Minibinder variants against a bacterial PTS EIIB domain

The surface that this binder covers, on a bacterial PTS EIIB type-4 domain-containing protein, has two parts. One is a loop running into a helix, which presents an arginine, a histidine, a glycine and a glutamate. The other is a helix bearing a tyrosine, a methionine and two leucines, with an aspartate just before it.

Target sequence: MAVVLVRIDDRLIHGQVVEGWVPVFRVQRIVVASEPAAADPTYRALMALSVPEEVALEVLPVAQAAKALEGPGVAADRTLVLVAGPQEALALLDAGARFDSLNVGGLHYAAGTLQIGKAIFLSDEDMRALDSIAARGVRIEGRAVPGDTPVDVLSLMRTKA

Starting design, a helical minibinder of 81 residues: GDEEIERELDRILSQFEKGAKAAAILADLVPFFIKLLPNSPNKPKKAAEYEKVYKAFKSGKISLKEMRKKLKKIMREVLAE

Computed backbone of the complex, before any changes:
């Protein structure tokens, strides 16, 4: 499988992705698994503006993204998978996607969230989803950019909760 | 409010002065404008205006100052809806 990173980022495609992760991981394909983004042609068009021309972009509902991850394009290309939250990452696994690790890149502050890192704020629902993902054998790390020291999201979540 | 949103746009654009790469800053504008655009009944038109400004700046046809001015105009029009 040519999936090189599965990342949670509630901004989906932004500067850290296009100038950090894409060049460092030599990403050739981005698969965005997001119901709201897939349903919004305007959002898809604007994301395409920011992605380098040589990088393929697919913006799909989660079930279709899980299927696309088995396809020849993803098998051939170094692929970055982006989801907006832990629930979407769990839904990918439920839909049959397979991956060994998950990067928690950014989740915005909202009232009642627990801060785990500088840019990582978790709701109770987020924490339950991350526990379920971990129970599937997926390793979970937190870092915003490739040069950051990874943090142990689960350990911090359980200590700070 | 409108002042907080304008401050956020200015914060994104100030990264040019700090030496951040143009591609990174332009990519950061997309999620900012997506959050703004769902509040507008003229979403496709405003997205097209944004795309025109984006491409003009990327190709060197307009300066950063001109881009900032045009983006603020789009933002204010959307917020007035």
């Amino acid at each position: 499988m040519a999936v090189v990173l599965v990342r949670i980022d509630d901004r989906l495609i932004h500067g850290q992705v296009v100038e950090g992760w894409v060049p460092v991981f030599r990403v050739q394909r981005i698969v965005v698994a997001s119901e709201p983004a897939a349903a919004d042609p305007t959002y898809r068009a604007l994301m395409a503006l920011s992605v380098p021309e040589e990088v393929a972009l697919e913006v799909l509902p989660v079930a279709q993204a899980a299927k696309a991850l088995e396809g020849p394009g993803v098998a051939a290309d170094r692929t970055l998978v982006l989801v907006a939250g832990p629930q979407e990452a769990l839904a990918l696994l439920d839909a049959g996607a397979r991956f060994d690790s998950l990067n928690v890149g950014g989740l915005h502050y909202a009232a009642g969230t627990l801060q785990i890192g500088k840019a990582i704020f978790l709701s109770d629902e987020d924490m339950r989803a991350l526990d379920s993902i971990a129970a599937r054998g997926v390793r979970i790390e937190g870092r915003a950019v490739p040069g950051d020291t990874p943090v142990d999201v689960l350990s911090l979540m359980r200590t700070k909760a | 409010g409108d002042e907080e949103i304008e401050r956020e746009l200015d914060r994104i654009l100030s990264q040019f002065e700090k030496g951040a790469k143009a591609a990174a800053i332009l990519a950061d504008l997309v999620p900012f404008f997506i959050k703004l655009l769902p509040n507008s009944p003229n979403k496709p038109k405003k997205a097209a205006e944004y795309e025109k400004v984006y491409k003009a700046f990327k190709s060197g046809k307009i300066s950063l100052k001109e881009m900032r001015k045009k983006l603020k105009k789009i933002m204010r029009e959307v917020l007035a809806e």

The structures and effects on binding all come from a prediction model, so they are plausible guesses rather than measurements. Target residues are always labelled as such, and all others belong to the binder.

Helix 2 of the binder spans both parts of the site, from A23 and A24 against target E19 to V30 and I34 against target L46. Helix 3 runs from K43, paired with target D40, to Y54, resting on target L49. Each variant is made from the best design so far and compared with it.

Y50F, in helix 3, is predicted to stabilize the complex greatly. The tyrosine lies against target L46, while the phenylalanine reaches both target L46 and L49. The two side chains differ only by a hydroxyl, which is costly to bury without a hydrogen-bond partner, so the plain ring probably suits these leucines better. This variant becomes the best design so far.

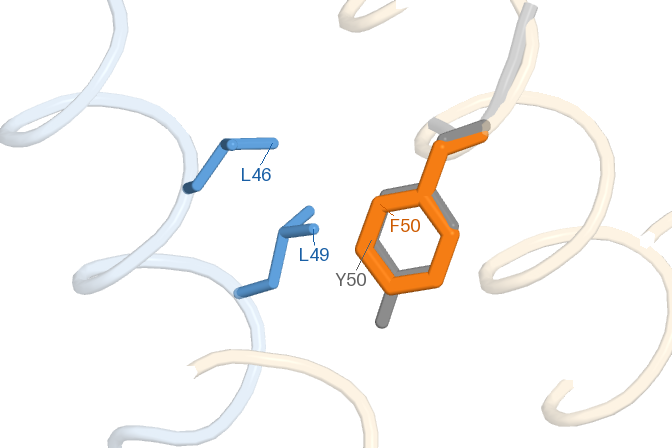
Y50F beside target L46 and L49, with the old side chain in gray, the new one in orange and the target residues in blue. Here and below, any dashes link polar atoms that lie close in one sampled model; a bond that most other predictions lack is treated as absent in the text.

A23S/I34Y, both in helix 2, is predicted to be helpful. Serine keeps the contact with target E19 and adds a hydrogen bond to it, while K21 settles against the same glutamate. Tyrosine stays on target Y43 and L46, giving up target M47 for a hydrogen bond to target D40. Either mutation could account for the gain, and both are carried forward.

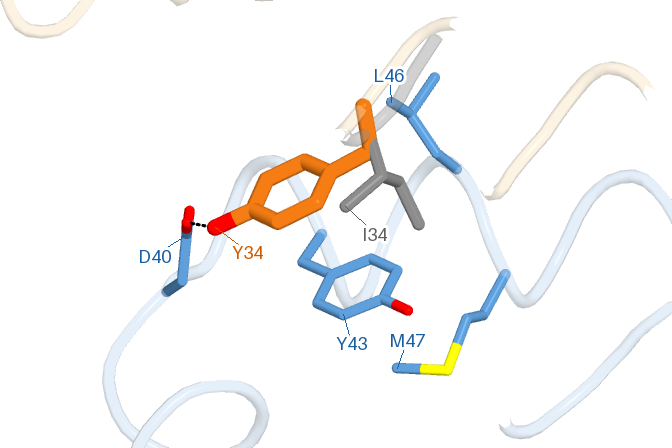
I34Y with target D40, Y43, L46 and M47.

I25V/Y34I, also in helix 2, is predicted to be harmless, with no clear gain. Position 25 has no lasting contact with the target as either residue. Isoleucine at 34 loses the hydrogen bond to target D40 but still covers target Y43 and L46, which suggests that this bond is dispensable. The best design so far keeps I25 and Y34.

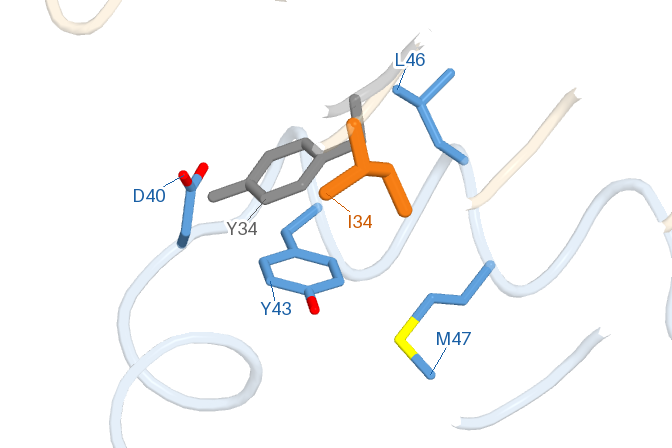
Y34I with target D40, Y43, L46 and M47.

For Y34I/P38A/A47G, spanning helices 2 and 3, the predicted effect is positive. Isoleucine leaves target D40 and nestles against target Y43, L46 and M47. A38 grazes target Y43, where proline had no regular contact, and K43 now meets that ring too. G47 only brushes target T42 and L46, whereas alanine sat against the leucine. Removing a helical proline and a methyl group may let the helices settle better, though neither change is tested alone. All three mutations are kept.

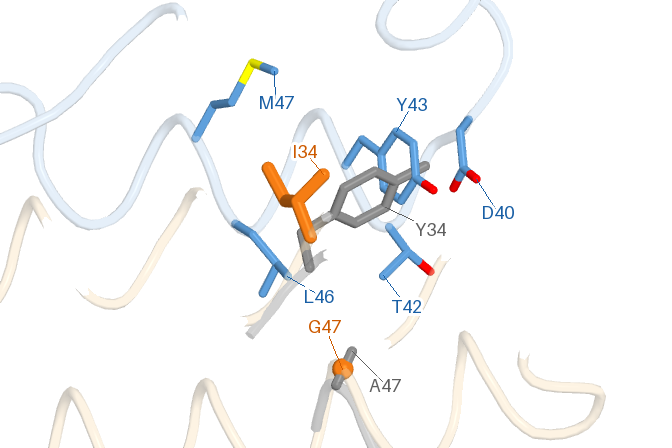
Y34I and A47G with target D40, T42, Y43, L46 and M47.

D28I, in helix 2, is predicted to be very harmful. The aspartate forms a hydrogen bond with the backbone of target G15, while isoleucine finds no stable partner. K21 and S23 also lose their packing against target E19. A carboxylate can accept a bond from an exposed backbone amide and a hydrocarbon cannot, so D28 probably anchors this end of the interface. It stays in place.

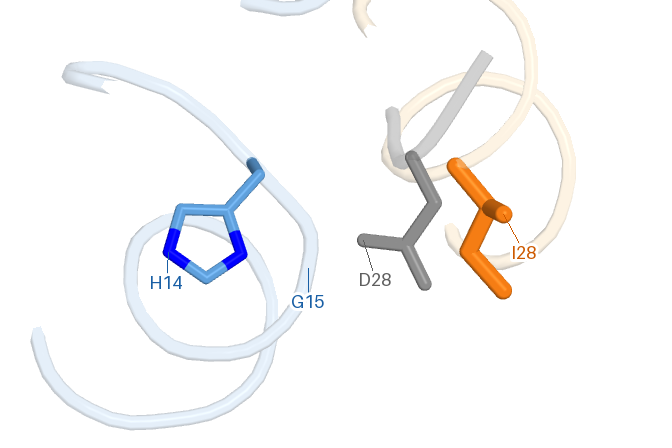
D28I near target H14 and G15.

The variant with G47Y, in helix 3, is expected to be a weaker binder. Tyrosine presses on target T42 and L46, which glycine hardly reaches. However, I34 loses target M47, and K43 no longer lies against target T42 and Y43. The large ring appears to make its contacts at its neighbours' expense, and glycine is retained.

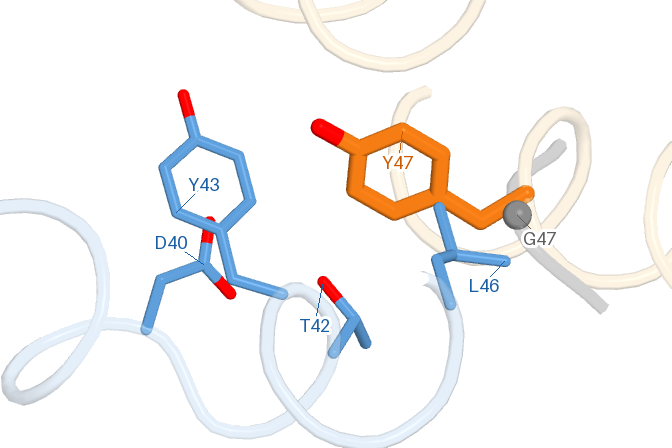
G47Y among target D40, T42, Y43 and L46.

E51A, in helix 3, has a neutral predicted effect. Alanine touches target L49 as glutamate does, and Y54 picks up target S50. The contact with the leucine presumably needs only the part of the side chain nearest the backbone, and not the charge. The best design so far is unchanged.

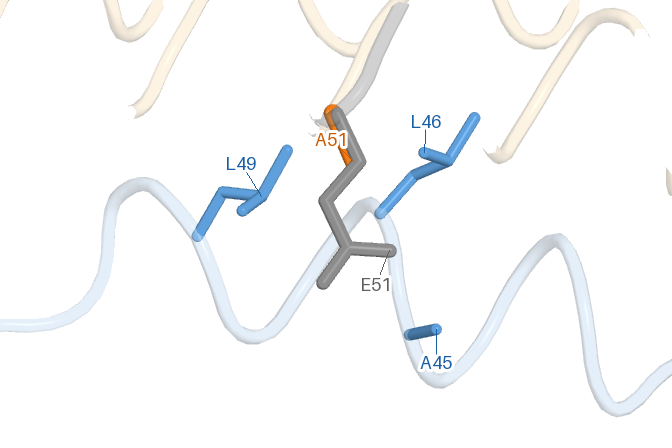
E51A beside target A45, L46 and L49.

A27K/Y54Q, in helices 2 and 3, is predicted to destabilize the complex severely. The binder can no longer be placed reliably, so the new contacts are unknown. Beforehand, A27 fits against target H14 and V18, and Y54 both rests on target L49 and hydrogen-bonds to its backbone. A long, charged lysine may not fit the alanine's space, but the loss of the ring at 54 could also matter. Neither mutation is kept.

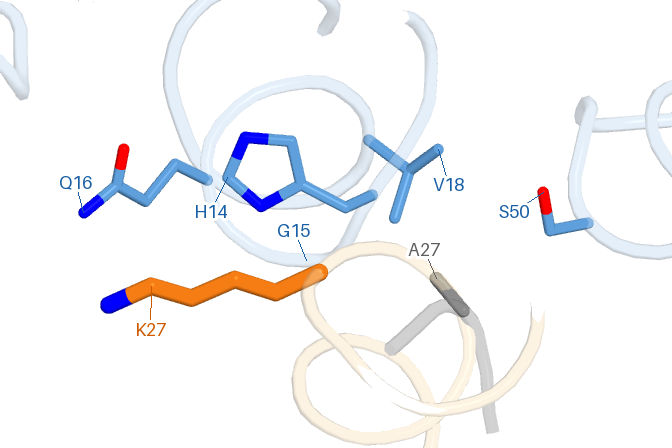
A27K, laid onto the earlier design's pose, with target H14, G15, Q16, V18 and S50.

The predicted effect of V30M/K43L, in helices 2 and 3, is strongly negative. Methionine extends valine's contact with target L46 to target L49 and S50, but F50 loses target L49 and I34 loses target M47. Leucine at 43 keeps only target T42, giving up target Y43 and the salt bridge to target D40. Crowding at 30 and the loss of a polar partner for the aspartate are both plausible causes. The variant is set aside.

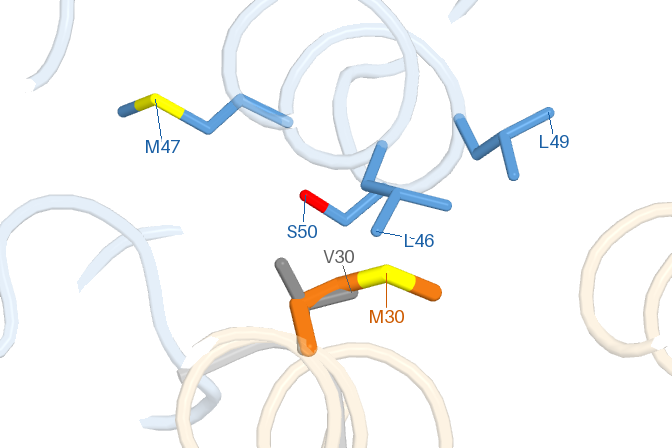
V30M with target L46, M47, L49 and S50.

K21E/A24S/I34K, in helix 2 and the loop before it, is expected to give a much weaker binder. The salt bridge from position 21 to target E19 becomes a meeting of two negative charges. S24 keeps target E19 but loses target G15, and K34 keeps target Y43 but loses target L46 and M47. The whole binder shifts. The two poorly matched charges are the likeliest culprits, though their shares cannot be separated, and nothing is carried forward.

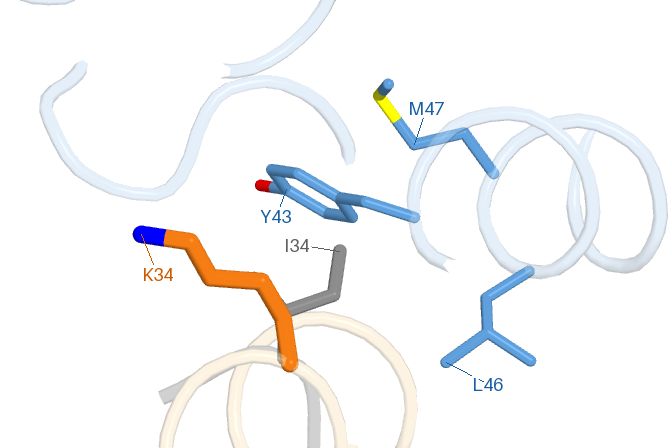
I34K beside target Y43, L46 and M47.

L26Y/Y54H/M67L, spread over helices 2, 3 and 4, is predicted to be harmful. Histidine stays on target L49 but lacks tyrosine's hydrogen bond to its backbone. Positions 26 and 67 make no consistent contact with the target before or after, so any effect of theirs may act through the binder's own fold. The contacts leave the cause open, and the variant is dropped.

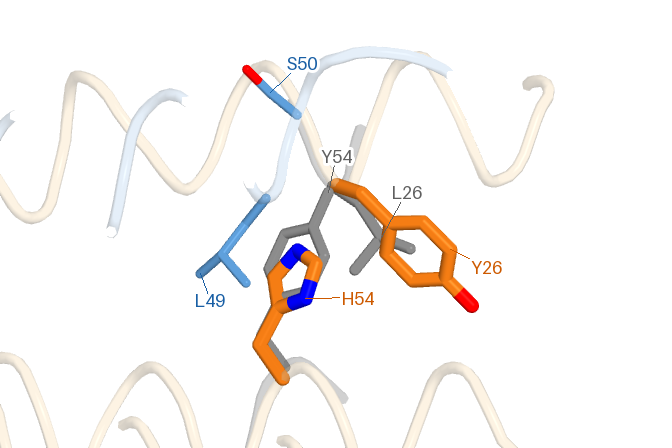
Y54H and L26Y with target L49 and S50.

S23N/D28Q/K43A, in helices 2 and 3, is predicted to destabilize the complex greatly. N23 loses the hydrogen bond to target E19, Q28 loses the one to target G15, and A43 cannot pair with target D40. K21 also parts from target E19. A new salt bridge between K58 and target E53 apparently cannot make up for losing polar anchors at both ends of the site. The mutations are discarded.

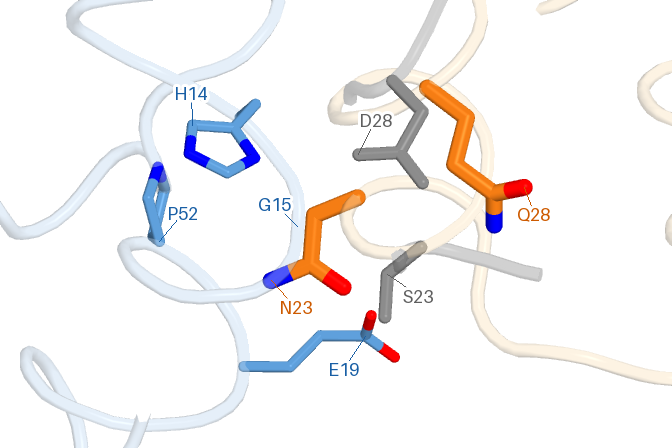
S23N and D28Q with target H14, G15, E19 and P52.

S23T, in helix 2, is predicted to be harmless. Threonine lies against target E19 and hydrogen-bonds to it just as serine does. Both offer a hydroxyl close to the backbone, and the extra methyl group seems to make little difference. The best design so far keeps serine.

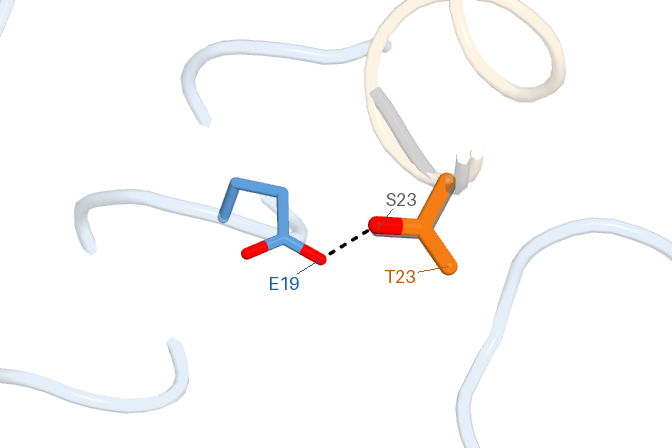
S23T beside target E19.

For Y54H alone, the predicted effect is neutral. The hydrogen bond to the backbone of target L49 disappears, but the ring still rests on that leucine, which seems to be enough. This suggests that the harm in L26Y/Y54H/M67L involves one or both of the mutations away from the interface. Tyrosine is retained.

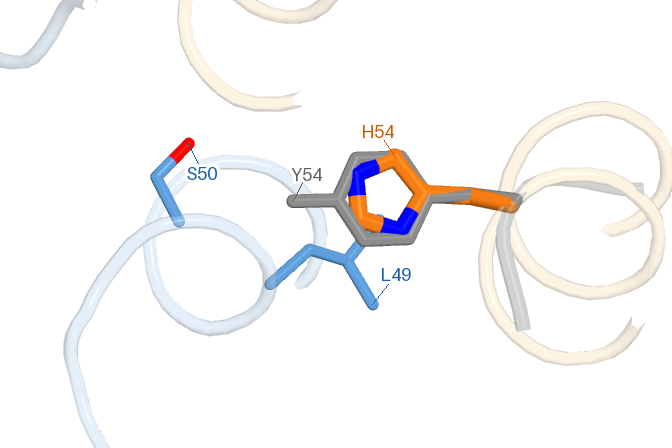
Y54H beside target L49 and S50.

R11K/V30I, in helices 1 and 2, is expected to bind about as well as the best design so far. Binder R11 sits near the like charge of target R11, whereas lysine has no regular contact there. Isoleucine adds target M47 and L49 to valine's contact with target L46. Both changes look favorable, so the contacts do not explain the lack of a gain. Neither is adopted.

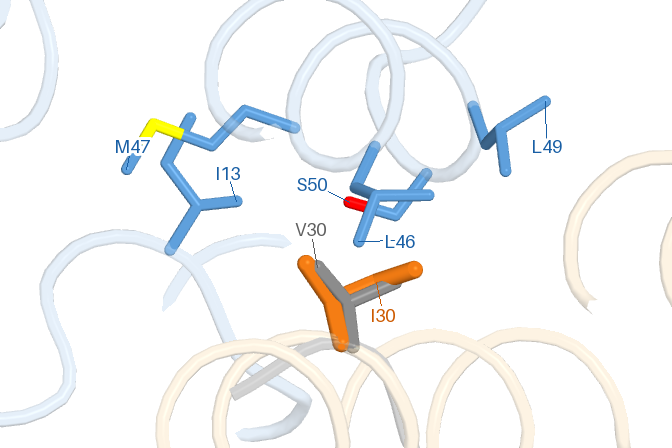
V30I among target I13, L46, M47, L49 and S50.

A24S/K43H, in helices 2 and 3, is predicted to leave the complex about as stable as before. S24 loses target G15, and S23 no longer sits snugly on target E19. Histidine replaces the salt bridge to target D40 with a hydrogen bond, keeping target T42 but not target Y43. A polar partner for the aspartate may therefore suffice. The tolerance of S24 also points to the charged mutations as the trouble in K21E/A24S/I34K. The best design so far stands.

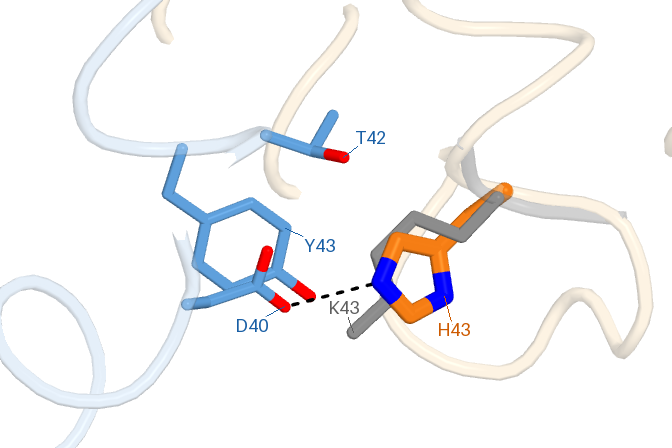
K43H with target D40, T42 and Y43.

For I34R/A38K/N39E, at the end of helix 2 and in the following loop, the predicted effect is negative. Arginine holds on to target Y43 but leaves target L46 and M47, as lysine does. K38 loses alanine's faint contact with target Y43, and position 39 remains off the interface. A charged group probably suits the nonpolar patch under position 34 poorly, although the other mutations may contribute. None is kept.

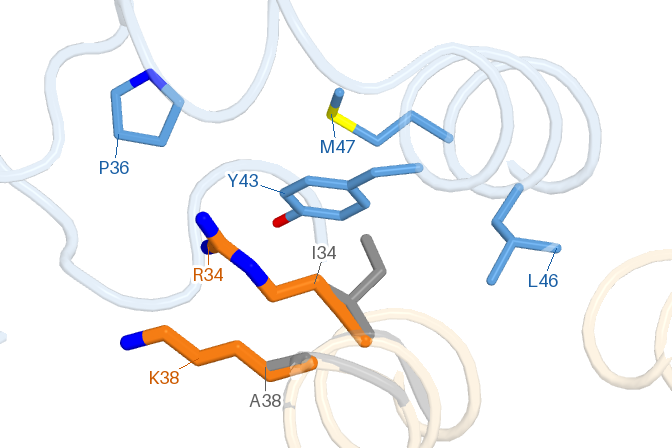
I34R and A38K with target P36, Y43, L46 and M47.

D28H/P31D/I34S, all in helix 2, is predicted to be very harmful. Histidine loses the bond to the backbone of target G15. Proline at 31 lies against target R11 and H14, while aspartate only skims the arginine despite its opposite charge. Serine at 34 reaches just target Y43, and A27 comes away from target V18. With losses all along the helix, no single mutation can be blamed, and the variant is set aside.

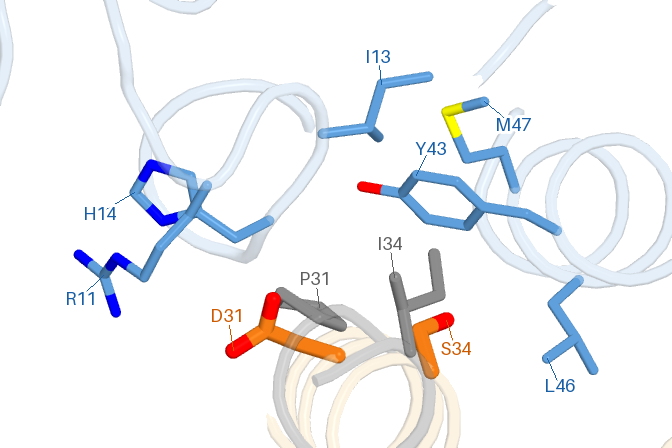
I34S and P31D with target R11, I13, H14, Y43, L46 and M47.

The best design overall is the one produced by Y34I/P38A/A47G. Because position 34 returns to isoleucine, it differs from the start by A23S/P38A/A47G/Y50F. It is expected to be a much stronger binder than the starting design, and its interface is modelled with confidence.

Final sequence: GDEEIERELDRILSQFEKGAKASAILADLVPFFIKLLANSPNKPKKGAEFEKVYKAFKSGKISLKEMRKKLKKIMREVLAE

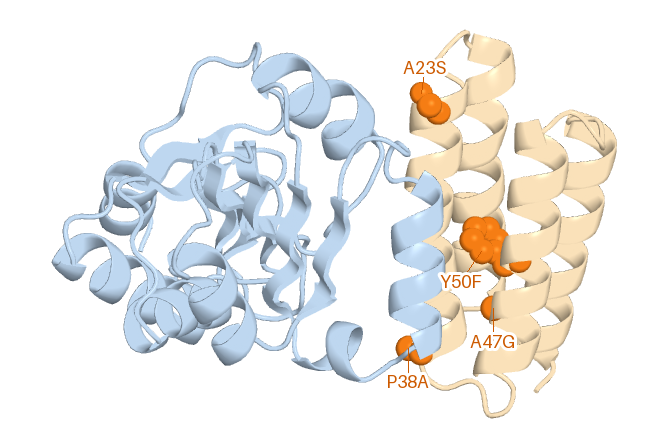
The whole final complex, with the target in pale blue, the binder in pale orange and the side chains that differ from the start as orange spheres.

The predictions favor a binder that covers target Y43, L46, M47 and L49 with nonpolar side chains. Phenylalanine at 50 is the clearest gain, supported by valine or isoleucine at 30, isoleucine or tyrosine at 34, and a ring such as tyrosine or histidine at 54. Position 51 tolerates alanine. Where the helices come close to the target, the favored design has compact residues: A24, A27, P31 and G47.

Around this patch, the predictions favor polar anchors. The best supported is aspartate at 28 for the backbone of target G15, joined by lysine at 21 and serine or threonine at 23 for target E19, and lysine or histidine at 43 for target D40. Single mutations argue against a nonpolar residue at 28 and a bulky ring at 47. Less directly, the combined variants argue against a negative charge at 21, long side chains at 27 or 30, charged or small polar residues at 34, and leaving target D40 without a partner.